# Side-chain choices in a minibinder for peptide deformylase

Target, peptide deformylase from Gammaproteobacteria: MALLEILKYPDPRLRIKAQPVVSIDDELRRIAEDMYETMYDSCGVGLAGTQVNIHQRIFTMDVSEARDQRICVLNPEILHKEGIQYEAEGCLSVGGGAYDKVERALKVRLRGMDLDGKTFEIEAEGLMAVCIQHEIDHLNGILFIDHLSRLKQDRIRKKIVKSERRE

Starting binder, 70 residues: QHYSDDDVMEVFKKDRRIFNTLYRVRMRGLSREEFYQALKEKGLLKSPEIKDDGMLQAILEYMENFKPQF

The predicted pose of the binder on its target:
Amino acid sequence: MALLEILKYPDPRLRIKAQPVVSIDDELRRIAEDMYETMYDSCGVGLAGTQVNIHQRIFTMDVSEARDQRICVLNPEILHKEGIQYEAEGCLSVGGGAYDKVERALKVRLRGMDLDGKTFEIEAEGLMAVCIQHEIDHLNGILFIDHLSRLKQDRIRKKIVKSERRE
Amino acid sequence: QHYSDDDVMEVFKKDRRIFNTLYRVRMRGLSREEFYQALKEKGLLKSPEIKDDGMLQAILEYMENFKPQF
């Protein structure tokens, strides 16, 4: 198992739209395991393939308090959205301490496939619903900052540049 | 001693039990004293990765401000 490099905004590879998973083999299982390890090592709640330069529709998450209920989702699709929440989000791929409120559906019904090729559905709300929507955005080349005003986006870019100069 | 967030992240990488213990407390909305007690109960105050009291205080401060990352 290996830690994967997490791509950082404004890396253009974060904008690549992920392709559907068409076959599930031992290479994909190894990728999923490396993604789990990378997610936990970075203290993240979720991680999308796009963030680690894997351009297949795969993401991992673990929203549990004990950080012991990992889930890998292949070819995720939101079937239904309900309600609204407006909670702050941060992203492992966006530095400079960026953390801001994004409007998300309060509840989602997610359809996906597991690493055994079995289809499943999850009814999620709250943090899990935010995570699912955030990670699917990554698979579409979308970052949470894209939902923010141009003024806020400019502030984030300036903070990132300032933090990099301390190198 | 002044430790950076990167220094704190290195502690979490070298002893994952520290973050996992404190994350549970943070997600329940509890206080700095409760972070300390959680580490004490797990014997993690004695972790060699917590080199001194300055590092301990940096870890506790980091967790007080911690928010979920995706």

The binder's first helix lies against target Asp41, Ser42 and Cys43, and its second spans from target Glu37 to Glu65 and Arg67. Its tail follows target Gly90 to Leu92 and ends in a pocket lined by target residues including Val45, Leu127 and His134. All structures and outcomes here are computed, not measured, and rest on assessing each predicted interface.

## The second helix and the tail

Binder Arg24 rests against target Glu65. What follows from changing arginine 24 to alanine?

Predicted binding is stronger, and the mutation is kept. Ala24 still touches Glu65, while in the tail binder Lys67 gains contact with target Ala88, and binder Pro68 forms a backbone hydrogen bond with target Gly90. The arginine had no salt bridge to lose, and a smaller side chain may let the binder settle differently.

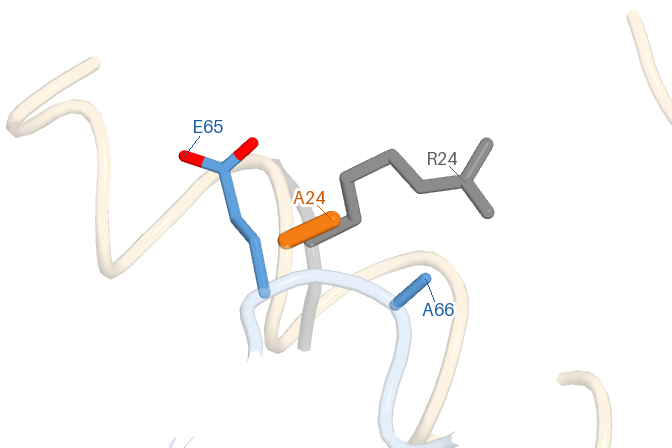
Arginine 24 to alanine beside target Glu65 and Ala66, with the old side chain gray, the new one orange and target residues blue. These views use one predicted model apiece and draw its polar contacts as dashes; the discussion ignores those that don't recur across predictions.

Binder Lys67 now touches target Ala88 and Tyr99, while binder Val25 and Gln57 make no lasting contact. How does a variant fare with valine 25 to alanine, glutamine 57 to asparagine and lysine 67 to histidine?

Predicted affinity rises, and all three carry forward. His67 keeps the lysine's partners, and the other two stay off the target. Binder Tyr23 now touches target Val63 and hydrogen-bonds to its backbone, though some contacts with target Glu65 and Arg67 lapse. Tyr23's new fit may help, but no single mutation can take the credit.

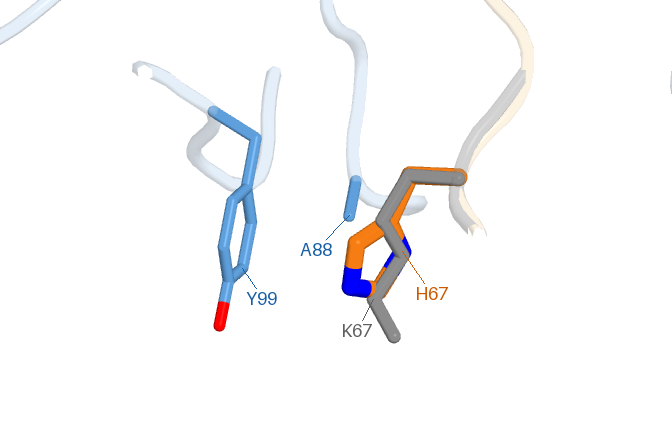
Lysine 67 to histidine, with target Ala88 and Tyr99.

Binder Arg16 forms a salt bridge with target Glu37 and leans on target Tyr40. Binder Phe19 touches target Cys43, and binder Pro68 meets target Gly90 and Leu127. What comes of arginine 16 to alanine, phenylalanine 19 to tryptophan and proline 68 to aspartate?

This variant is a far poorer predicted binder and is dropped. Trp19 and Asp68 keep the old contacts, but Ala16 loses both partners. The missing salt bridge and a charge beside hydrophobic Leu127 are both plausible costs.

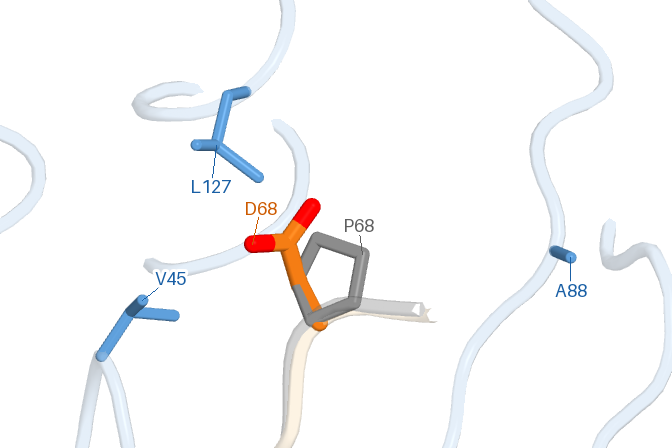
Proline 68 to aspartate, with target Val45, Ala88 and Leu127.

Binder Gln69 lies against target Gly90 and Leu92 and shares a backbone hydrogen bond with target Val45. What does glutamine 69 to phenylalanine do?

Predicted binding is essentially unchanged, so glutamine stays. Phe69 preserves those contacts and also touches target Cys91. This position probably works largely through its backbone.

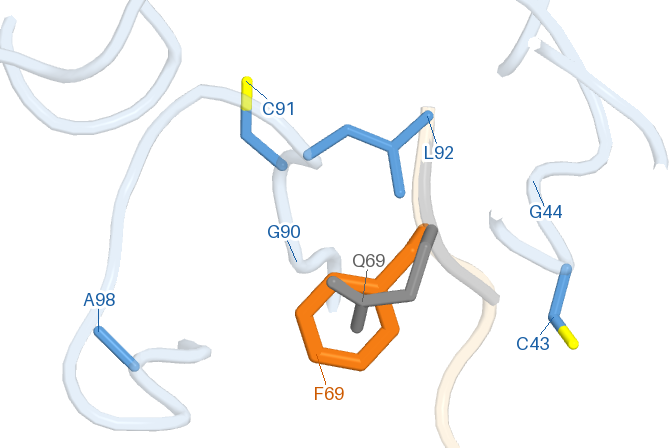
Glutamine 69 to phenylalanine, with target Gly90, Cys91 and Leu92.

Binder Phe70 sits among target Val45, Glu89, Leu127, Val130, Cys131 and His134, its backbone hydrogen-bonded to target Gln51, Gly90 and Leu92. How does phenylalanine 70 to leucine compare?

Predicted binding is weaker, and phenylalanine remains. Leu70 no longer reaches Leu127 or Val130, and its backbone bonds to His134 in place of Gln51. The smaller side chain likely fills the pocket less completely.

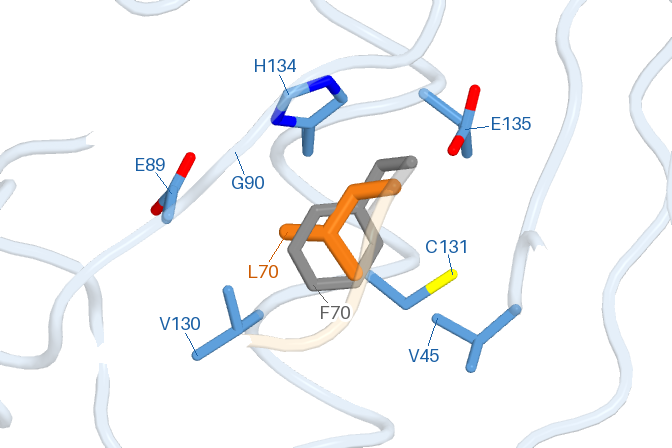
Phenylalanine 70 to leucine, with target Val45, Val130, Cys131 and His134.

## The first two helices and their neighbors

Binder Arg16 contacts target Glu37 and Tyr40. What happens with arginine 16 to proline alone?

Predicted affinity falls, so arginine is retained. Pro16 has no stable partner, and binder Tyr23 leaves target Val63, although binder Phe19 and Asn20 regain interactions with target Arg67. Losing the arginine's contacts is the simplest explanation, and proline may also disturb the helix.

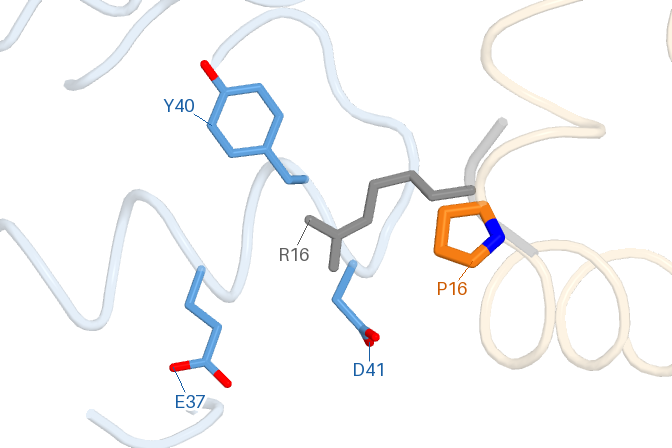
Arginine 16 to proline, with target Glu37, Tyr40 and Asp41.

Binder Met9 and Phe19 both touch target Cys43, and binder Ala24 only grazes target Glu65. What results from methionine 9 to arginine, phenylalanine 19 to serine and alanine 24 to glutamate?

Predicted binding is greatly reduced, and the variant is set aside. The binder cannot be placed reliably, so its new contacts are unknown. Stripping hydrophobic cover from Cys43 could matter, as could repulsion between the two glutamates.

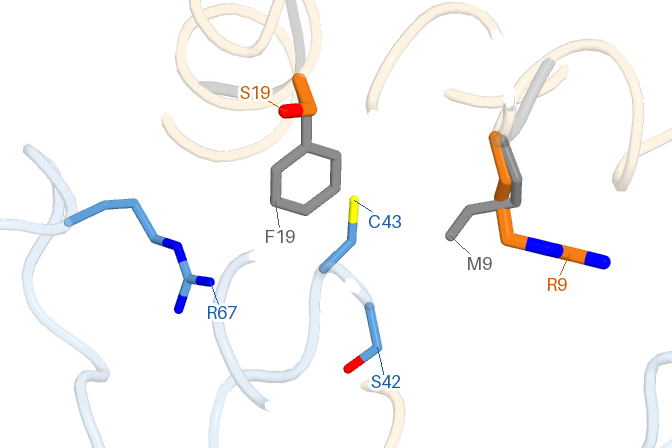
Methionine 9 to arginine and phenylalanine 19 to serine, overlaid on the earlier design's pose, with target Ser42, Cys43 and Arg67.

Binder Arg16 pairs with target Glu37, binder Asn20 touches target Arg67, and binder Gln69 runs along target Gly90 and Leu92. What about arginine 16 to histidine, asparagine 20 to alanine and glutamine 69 to glutamate?

Predicted binding is much weaker, and none is kept. His16 disengages and Ala20 merely brushes target Glu65, whereas Glu69 holds the glutamine's contacts and adds target Cys91. This suggests that the loss lies in the helix, though the mutations are not tested separately.

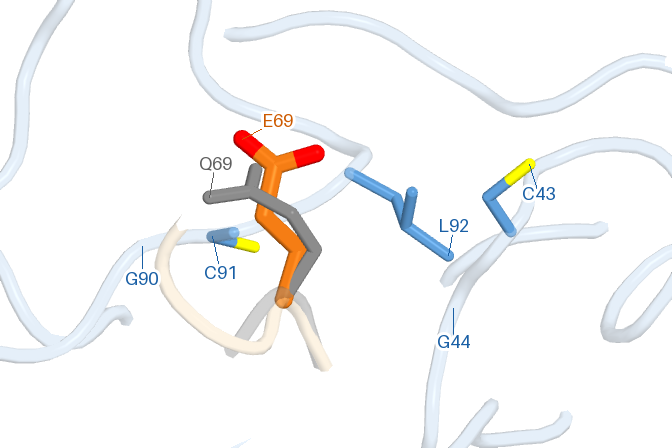
Glutamine 69 to glutamate, with target Gly90, Cys91 and Leu92.

Binder Lys13, in the first helix, rests on target Asp41. How does lysine 13 to tyrosine fare?

Predicted affinity falls sharply, and lysine stays. Tyr13 still touches Asp41, while the second helix trades its contacts with target Val63 for more with target Arg67. The contacts alone do not explain so large a fall, but a bulky, neutral ring may suit this acidic spot less than a positive charge does.

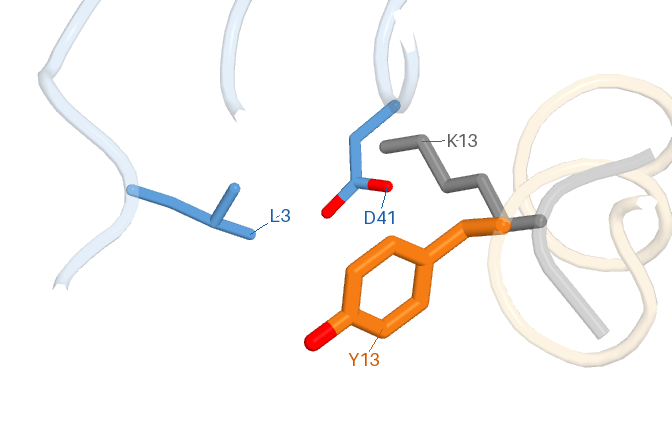
Lysine 13 to tyrosine, with target Leu3 and Asp41.

Binder Phe12 lies against target Cys43. What is the effect of phenylalanine 12 to arginine?

The variant is a much poorer predicted binder and is discarded. No dependable bound arrangement emerges. Phe12 probably forms a hydrophobic patch with binder Met9 and Phe19, where a charge would be costly to bury.

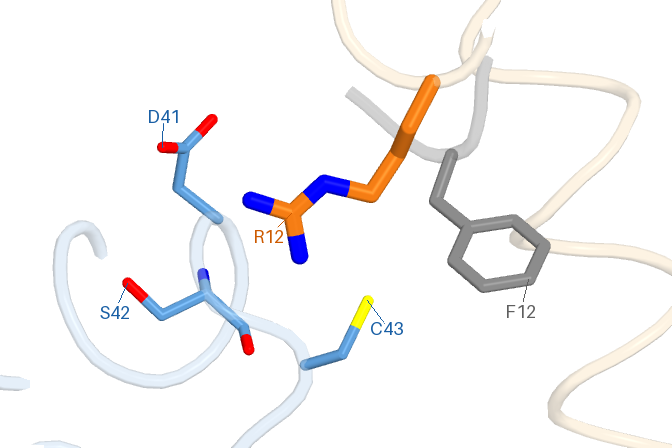
Phenylalanine 12 to arginine, with target Asp41, Ser42 and Cys43.

Binder Arg16 and Arg28 form salt bridges with target Glu37 and Glu65 respectively, and binder Phe70 occupies the pocket. What follows from arginine 16 to methionine, arginine 28 to phenylalanine and phenylalanine 70 to methionine?

Predicted binding is far weaker, so the best design so far stands. Met16 shifts to target Asp41 and Cys43, and Phe28 still touches Glu65, but both salt bridges vanish. Met70 loses target Leu127 and the backbone bond to target Leu92. Any of these losses could contribute.

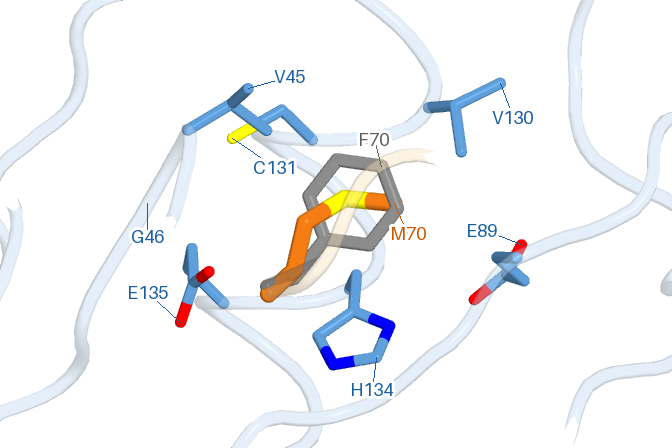
Phenylalanine 70 to methionine, with target Val45, Val130, Cys131 and His134.

## The rim of the interface and beyond

Binder Phe66, in the tail, has no consistent target contact. What does phenylalanine 66 to tryptophan bring?

Predicted binding is improved, making this the best design so far. Trp66 just brushes target Cys43 and Val45. Binder Ala24 returns to target Glu65, and binder Tyr23 keeps only its hydrogen bond to target Val63 there. The larger ring may help seat the tail, but such faint contacts leave the cause uncertain.

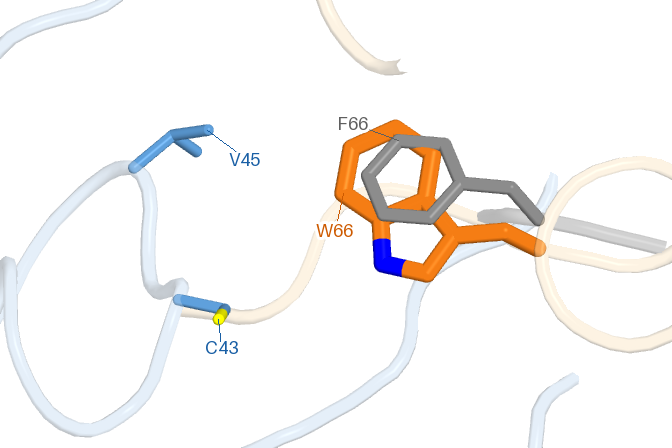
Phenylalanine 66 to tryptophan, with target Cys43 and Val45.

Binder Asp53 sits in the fourth helix, away from the target. How does aspartate 53 to glutamate compare?

Predicted affinity is about the same, and aspartate remains. Glu53 also makes no contact, so the same charge on a longer side chain presumably alters little.

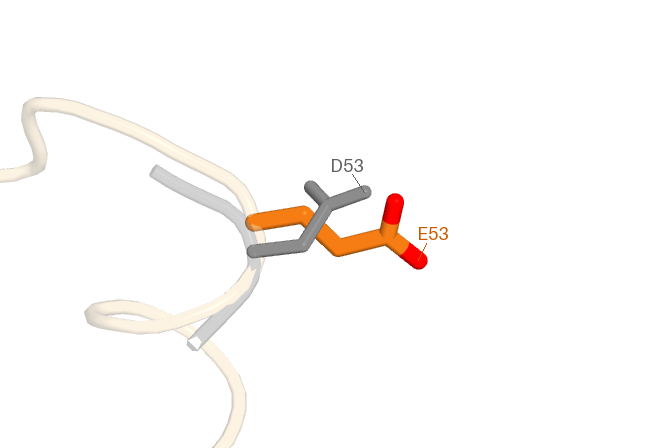
Aspartate 53 to glutamate, with no target residue near enough to draw.

## The helical face

Binder Arg16 meets target Glu37 and Tyr40, binder Phe19 meets target Cys43, and binder Asn20 meets target Arg67. What happens with arginine 16 to tyrosine, phenylalanine 19 to tyrosine and asparagine 20 to aspartate?

Predicted binding is reduced, and the variant is dropped. Tyr19 adds a hydrogen bond to the Cys43 backbone, and binder Met27 reaches target Glu65 and Leu127. However, Tyr16 finds no partner and Asp20 scarcely reaches Arg67. The gains apparently fail to offset the losses, which include the Glu37 salt bridge.

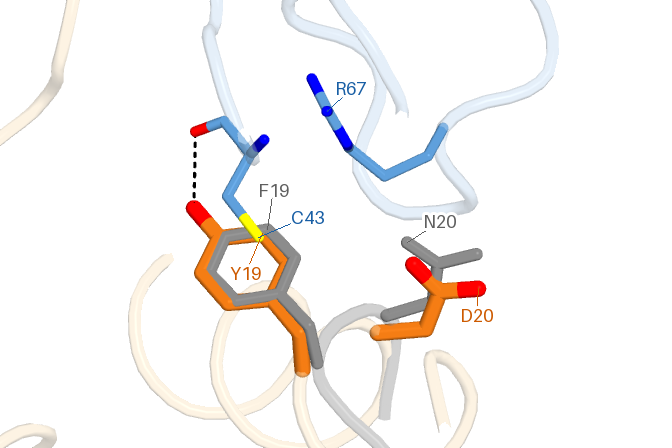
Phenylalanine 19 to tyrosine and asparagine 20 to aspartate, with target Cys43 and Arg67.

Binder Lys13 touches target Asp41, and binder Arg28 pairs with target Glu65. Binder Tyr23 lies against target Val45, Glu65 and Arg67 and bonds to the Val63 backbone. What comes of lysine 13 to leucine, tyrosine 23 to phenylalanine and arginine 28 to lysine?

This is a poorer predicted binder and is not carried forward. All three keep their packing, but Phe23 lacks the hydroxyl for the hydrogen bond, Lys28 makes no salt bridge, and Leu13 is uncharged. Packing alone seems not to replace polar interactions here.

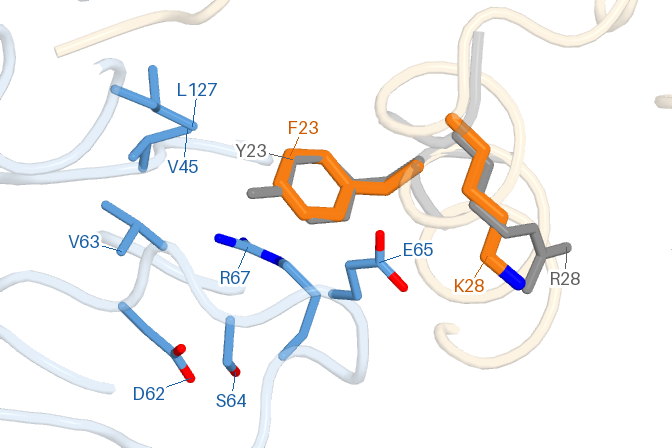
Tyrosine 23 to phenylalanine and arginine 28 to lysine, with target Val45, Val63, Glu65 and Arg67.

With binder Lys13 still against target Asp41, what does lysine 13 to arginine do?

Predicted binding is about level, so lysine stays. Arg13 forms a salt bridge with Asp41 without a clear benefit, suggesting that either positive side chain serves.

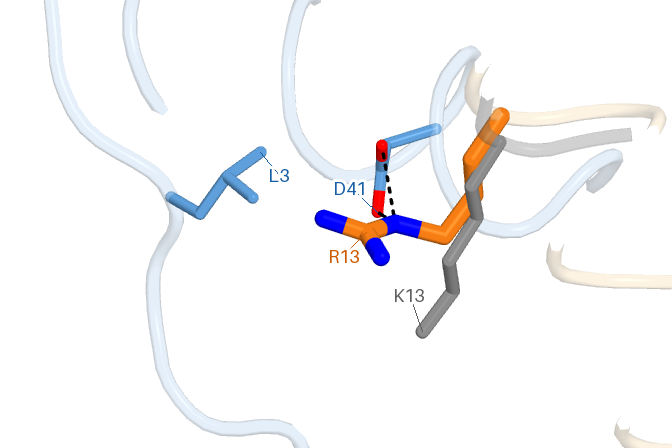
Lysine 13 to arginine, with target Leu3 and Asp41.

## The whole interface

The best design overall combines arginine 24 to alanine, valine 25 to alanine, glutamine 57 to asparagine, phenylalanine 66 to tryptophan and lysine 67 to histidine. Its predicted binding is far stronger than the start's, and its interface is modelled with confidence.

Its sequence: QHYSDDDVMEVFKKDRRIFNTLYAARMRGLSREEFYQALKEKGLLKSPEIKDDGMLNAILEYMENWHPQF

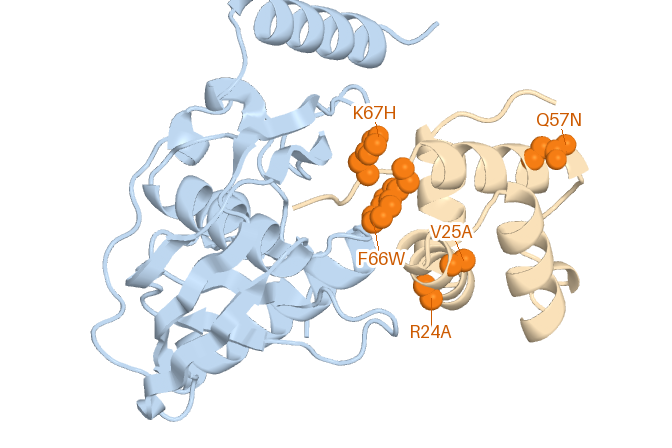
The final complex, with the target pale blue, the binder pale orange and side chains that differ from the start as orange spheres.

In the binder's tail, the predictions favor phenylalanine at 70 to fill the pocket, backbone hydrogen bonds from positions 68 to 70, and tryptophan at 66. Position 69 tolerates glutamine or phenylalanine. On the helices, they favor hydrophobic Met9, Phe12 and Phe19 around target Cys43, a small residue at 24, and Tyr23 bonding to target Val63. The target's acidic residues are best met by positive ones: Arg16 for Glu37, lysine or arginine at 13 for Asp41, and Arg28 for Glu65. The evidence for binder positions 9, 19, 23 and 28 comes only from combined mutations. The predictions argue against putting charge in the hydrophobic patch, neutralizing those positive side chains, or replacing the pocket's aromatic ring with a smaller group.